The target is a bacterial addiction module toxin of the HicA family.

Target sequence: MPKRLNAREIEAFLKKGGFVLVSQEGSHRKWMNRSTGRMVIVPMHQGKELPIGTMMSIIKGSGLSKDFFGL

Starting antibody Fv, with heavy (H:) and light (L:) residues numbered sequentially along each chain and target residues left unprefixed: VH: QVKLVESGGGVVQPGRSLRLSCEASGFTFSINGIHWVRQAPGKGLEWVAVIGDSGDEKYYADSVKGRFTISRDNSKNTVFMQMDSLRAEDTAVYYCHREIYLGGYYEDYWGQGTLVTVSS VL: DIQMTQSPSTLSASVGDRVTITCRASQFIDTDLAWYQQKPGKAPKLLIYKASNLHSGVPSRFSGSGSETHFTLTISSLQPDDVATYYCQELYKLPATFGQGTKVEIK

The structures and all effects on binding are computed estimates, presumably reasonable ones, and none has been measured.

The first trial combines H:D53R, H:E57P and H:Y59N in CDR-H2, and the calculation disfavors it. In the starting design, H:D53 forms a salt bridge with R38 and lies against T36, with a hydrogen bond between their backbones. H:E57 rests on M39, and H:Y59 covers V22, K30 and M32. The variant has no reliable placement on the target, so there are no new contacts to read. An arginine facing R38 would turn attraction into repulsion, proline restricts the backbone, and asparagine offers little to a nonpolar patch. Any of these could contribute, and the trial cannot separate them. The starting design remains the parent, the best design so far, on which the next change is made.

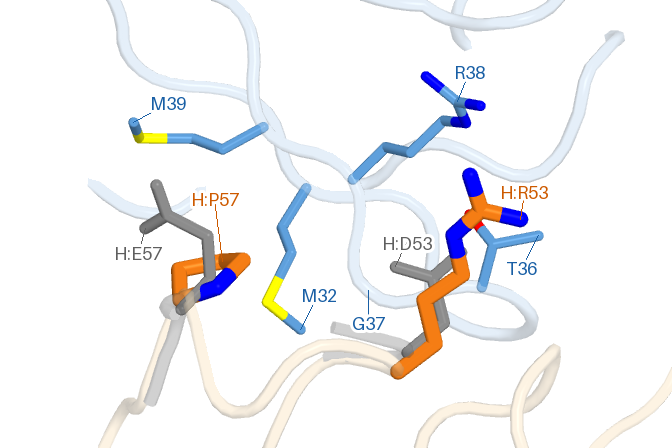
H:D53R and H:E57P near M32 and T36 to M39, with old side chains in gray, new ones in orange and target residues in blue. Each close-up shows one of several predicted models, with close polar atoms joined by dashes; only those that persist from model to model count as bonds in the text.

L:K93R, in CDR-L3, gives a predicted gain. The lysine lies against L21 on a target strand, and the arginine does the same, while its neighbor L:L94 picks up a contact with M32. Both side chains are positive and have an aliphatic stem that can cover a leucine. Arginine may seat the loop a little better, although such similar contacts do not really explain the gain. The change is carried forward.

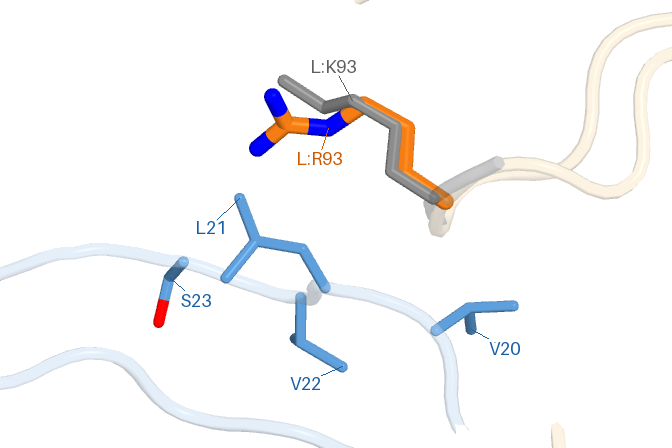
L:K93R beside target residues V20, L21, V22 and S23.

With H:D53N, the calculation shows a large loss. The aspartate has its backbone hydrogen bond to T36 and its salt bridge to R38, whereas the asparagine variant cannot be docked with any certainty. Asparagine is nearly the same size and can make the same backbone bond, so the missing negative charge is the likely cause. That reading also fits the first trial, where this charge was reversed. The parent keeps its aspartate.

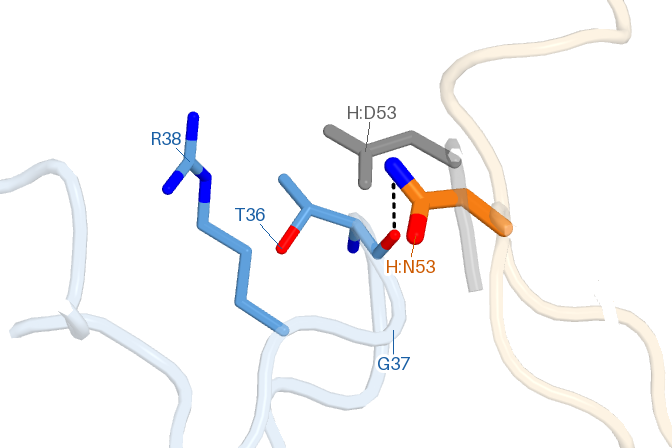
H:D53N with T36, G37 and R38 of the target.

H:G33H, in CDR-H1, is strongly disfavored by the calculation. The glycine hydrogen-bonds through its backbone to the backbones of S35 and T36, in a target loop. Bonds like these need the two main chains to come close together, which is easiest for a residue with no side chain. With histidine, no dependable binding mode emerges, probably because the ring has nowhere to go. The change is dropped.

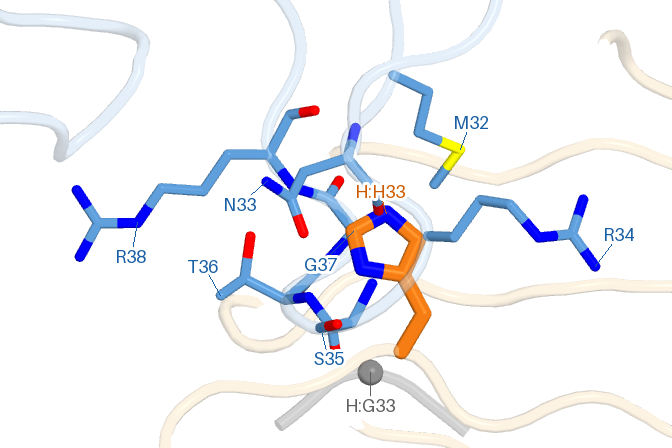
H:G33H, laid onto the parent's pose, beside the target stretch from M32 to R38.

The next trial, L:L94M, yields a better predicted binder. The leucine sits on V20, V22 and M32 and makes a backbone hydrogen bond with L21, and methionine preserves all of this. Its unbranched, flexible side chain may adapt better to that nonpolar strand surface. Elsewhere, L:K50 is no longer close to the like-charged K15, which could help, but L:Y92 also leaves K15 and H:H35 loses its hydrogen bond to the R34 backbone. With this mixed picture, the source of the gain is uncertain. The variant becomes the parent.

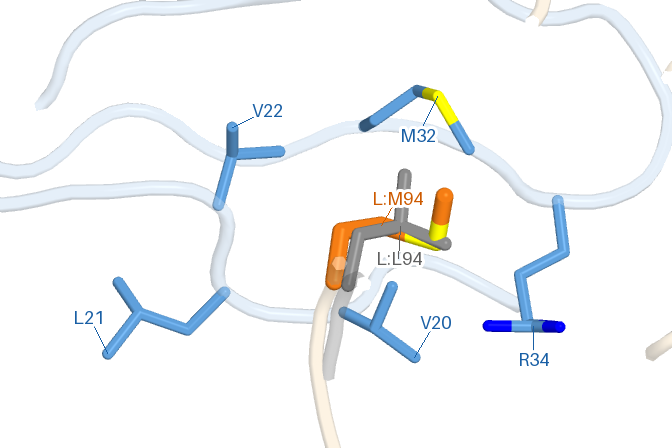
L:L94M among V20, L21, V22, M32 and R34.

H:L102I, in CDR-H3, leaves the prediction essentially unchanged. The leucine has no consistent contact with the target, and the isoleucine only grazes K16, G17 and G18, where a helix ends. The bond from H:H35 to the R34 backbone returns without an evident benefit. Exchanging one aliphatic isomer for another at the rim of the site presumably buries little new surface, and the parent stays as it is.

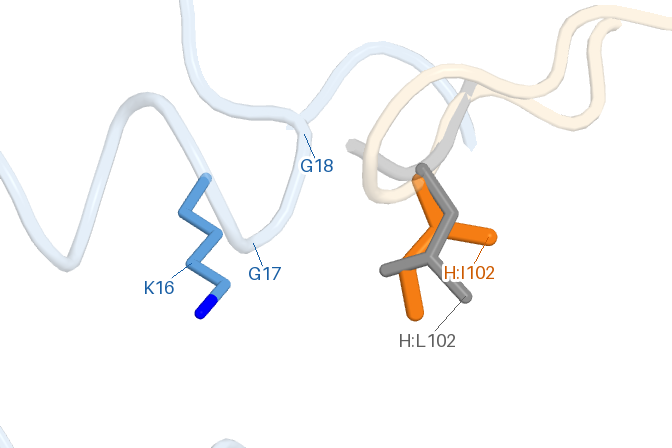
H:L102I next to K16, G17 and G18.

H:Y59L is computed to be favorable. In the current parent this CDR-H2 tyrosine leans on V22, and the leucine keeps that contact. A valine has no use for a hydroxyl, so a compact, wholly nonpolar partner may suit it better, though the contacts themselves show no difference. Asparagine appeared here in the first trial, but alongside other changes, so it says little about this position. The leucine is carried forward.

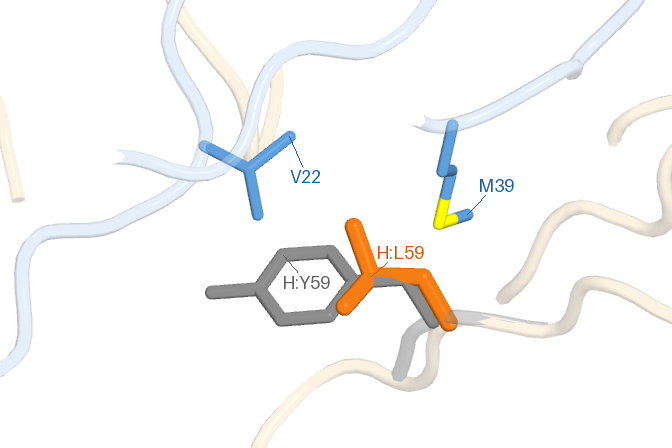
H:Y59L shown with target residues V22 and M39.

A large predicted loss follows H:G33Q. The parent's glycine again pairs with the backbones of S35 and T36, while the glutamine variant finds no well-defined position on the target. Glutamine is more flexible than histidine and a capable hydrogen bonder, yet it fares about as poorly. This suggests that the difficulty is room for a side chain, more than its particular chemistry. Glycine stays.

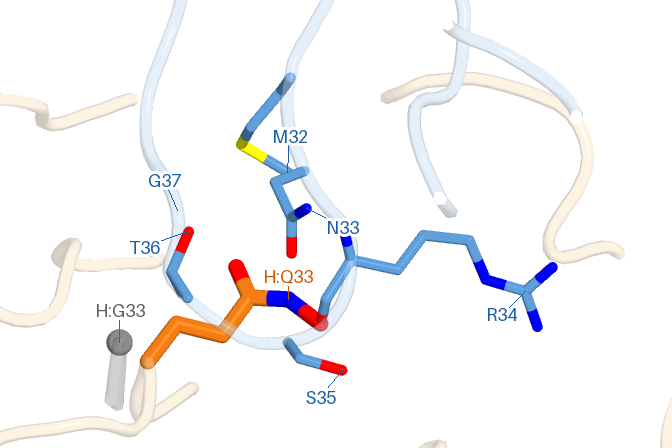
H:G33Q alongside the target segment from M32 to G37.

H:G103A is neutral in the calculation. This CDR-H3 glycine makes a backbone hydrogen bond with K16, and the alanine merely brushes that residue, while H:Y101 gains a contact with V20. The new packing may offset the lost bond, or the bond may be worth little. Either way, this glycine can give way to a small side chain at no evident cost. With nothing gained, the change is not kept.

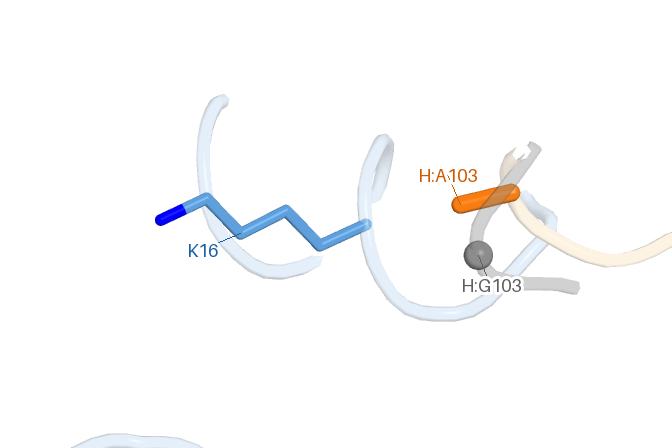
H:G103A beside K16 of the target.

Together, H:I31K, H:L102F and L:A96S produce a predicted gain. In CDR-H1, H:I31 only skims S35 and T36, and the lysine is just as peripheral at T36. In CDR-H3, H:L102 lightly touches K16 and G17, whereas the phenylalanine lays its ring against G17 and F68. In CDR-L3, L:A96 scarcely reaches R34, and the serine adds a hydroxyl that hydrogen-bonds to it.

Around these changes, H:H35 regains its bond to the R34 backbone and the H:E99 backbone bonds to S35. Against that, L:K50 comes near K15 again, H:D53 loses packing against R38, and L:M94 loses its contact with M32. The aromatic contact and the richer hydrogen bonding around the R34 loop are both plausible contributors, but this trial cannot assign the credit. All three changes pass into the new parent.

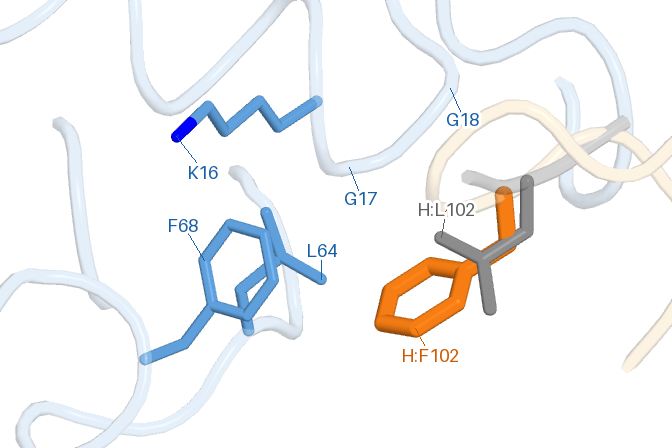
H:L102F with K16, G17, G18, L64 and F68.

L:D32K, in CDR-L1, makes a much poorer predicted binder. The aspartate forms a salt bridge with K15 on the target helix. With lysine in its place, the antibody shifts on the target, and the new side chain ends up only glancing off M39 and G61. The H:E99 bond to S35 is lost, and neither the return of L:M94 to M32 nor the separation of L:K50 from K15 makes up the difference. The likely explanation is that a positive charge facing K15 both removes an anchor and pushes the helix away. The aspartate is retained.

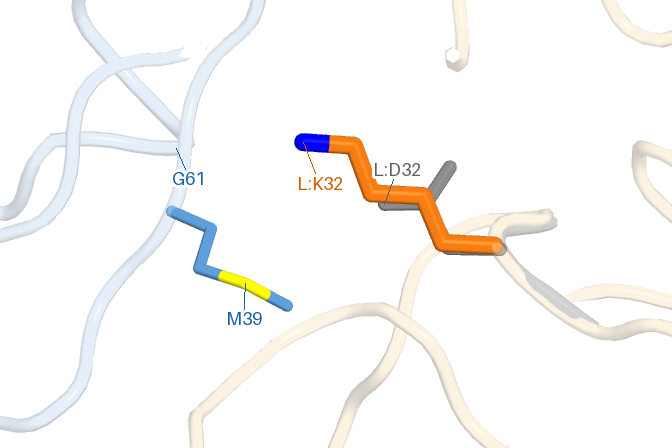
L:D32K with M39 and G61, the parent binder laid onto the new pose.

For H:G33K, the computed result is strongly unfavorable. In place of the glycine's backbone bonds to S35 and T36, there is no trustworthy arrangement of the complex. Lysine would bring a positive charge near R34 and R38, but uncharged glutamine is also heavily penalized, so crowding is the simpler explanation for all three substitutions. The parent is unchanged.

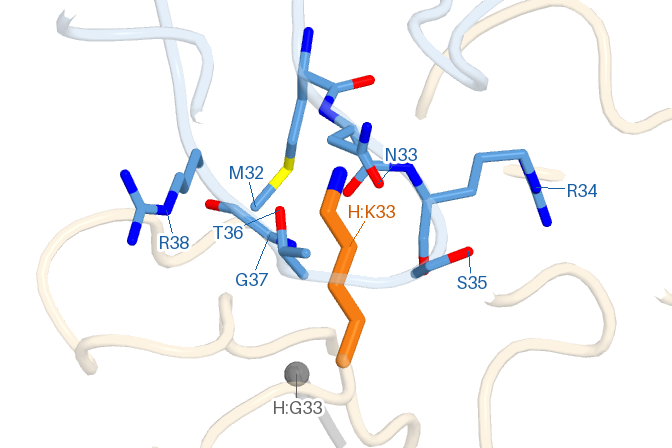
H:G33K, superimposed on the parent's pose, with target residues M32 to R38.

L:S96R brings a large predicted loss. The serine hydrogen-bonds to R34, while the arginine puts a bulky positive group next to that same positive side chain. Hydrogen bonds from H:H35 to R34, H:E99 to S35 and H:G103 to K16 disappear too. Some packing is added, by H:D53 on T36, H:L59 on M39 and L:M94 on V22, but it does not compensate. Since both alanine and serine are accommodated here, the position seems to need a small residue without positive charge. Serine stays.

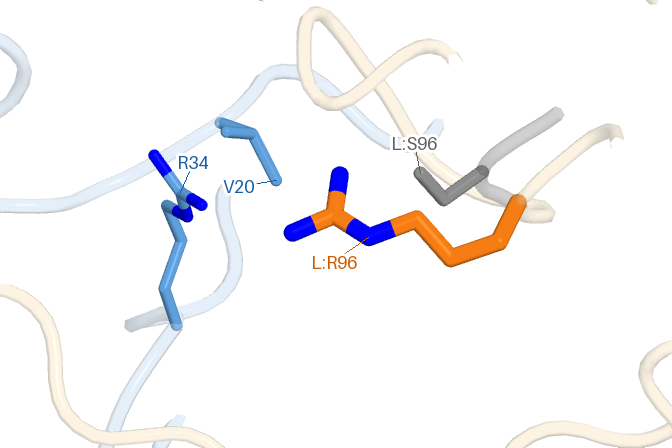
L:S96R near V20 and R34.

H:F102A makes no appreciable difference to the prediction. The ring's contacts with G17 and F68 go, and the alanine has only a faint touch on K16, G17 and G18. Like the isoleucine result, this suggests a tolerant position, however attractive the aromatic packing looks. It also hints that the earlier three-change gain owes more to L:A96S or H:I31K, though neither has been tried alone. The parent keeps phenylalanine.

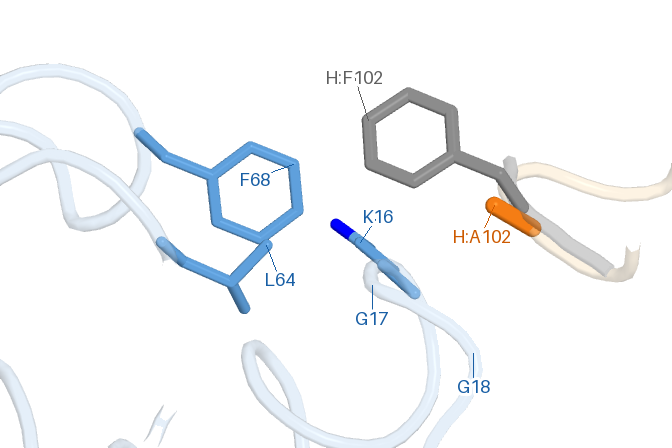
H:F102A facing K16, G17, G18, L64 and F68.

H:G52F, in CDR-H2, is heavily disfavored by the calculation. The glycine sits just within reach of T36 and G37. The phenylalanine presses against M32 and the stretch from R34 to G37, but the antibody moves as it does so, losing the H:G33 backbone bonds to S35 and T36 and the H:H35 bond to R34. The ring appears to act as a wedge, gaining contact at the expense of the close backbone fit. The change is not carried forward.

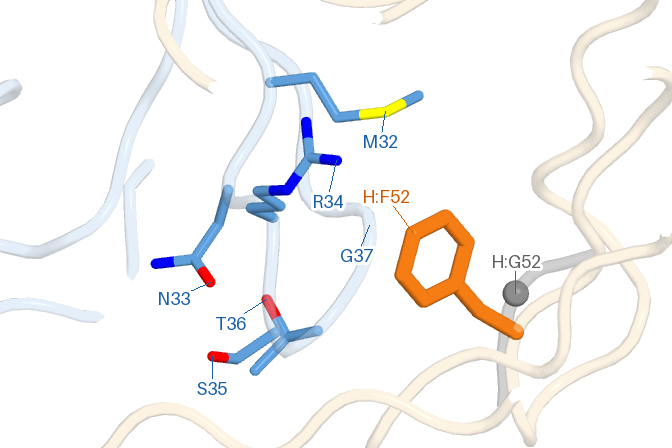
H:G52F against M32 to G37, with the parent binder laid onto the new pose.

The best design overall is the one formed in the three-change trial that introduced L:A96S, and it carries H:I31K, H:Y59L, H:L102F, L:K93R, L:L94M and L:A96S. It is a far better predicted binder than the start, and its interface is modelled with confidence.

Final sequence: VH: QVKLVESGGGVVQPGRSLRLSCEASGFTFSKNGIHWVRQAPGKGLEWVAVIGDSGDEKLYADSVKGRFTISRDNSKNTVFMQMDSLRAEDTAVYYCHREIYFGGYYEDYWGQGTLVTVSS VL: DIQMTQSPSTLSASVGDRVTITCRASQFIDTDLAWYQQKPGKAPKLLIYKASNLHSGVPSRFSGSGSETHFTLTISSLQPDDVATYYCQELYRMPSTFGQGTKVEIK

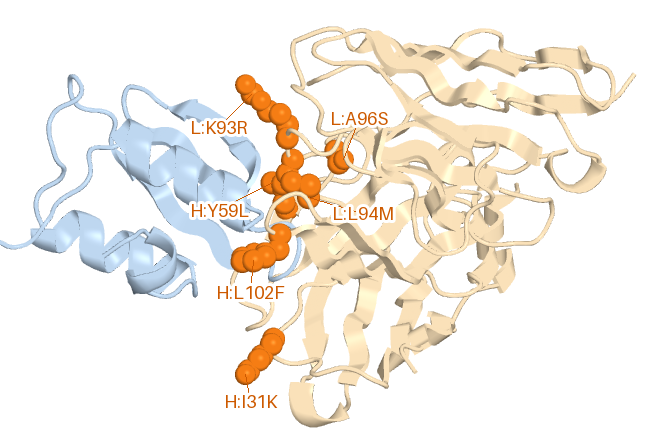
The whole final complex, with the target in pale blue, the binder in pale orange and side chains that differ from the start as orange spheres.

For this target, the predictions favor a close, mostly polar fit around the R34 to T36 loop. That means glycine at H:33 for backbone pairing and room left at H:52, where the parent also has glycine. In the final model, R34 takes a salt bridge from H:E99, hydrogen bonds from L:S96, H:H35 and the L:R93 backbone, and packing from H:Y101 and L:L91. Of these, L:96 looks best kept small, with serine a good match. On either side, the predictions favor acidic residues opposite the target's basic ones, H:D53 for R38 and L:D32 for K15.

The strand surface of V20, L21, V22 and M32 is predicted to prefer aliphatic cover, from leucine at H:59, methionine at L:94 and the stem of arginine at L:93, with H:V50 also resting on M32. The rim at H:102 and H:103 tolerates the substitutions tried and offers no clear gain. What the calculations argue against is bulk at H:33 or H:52, loss of the charge at H:53, and positive side chains directed at K15 or R34.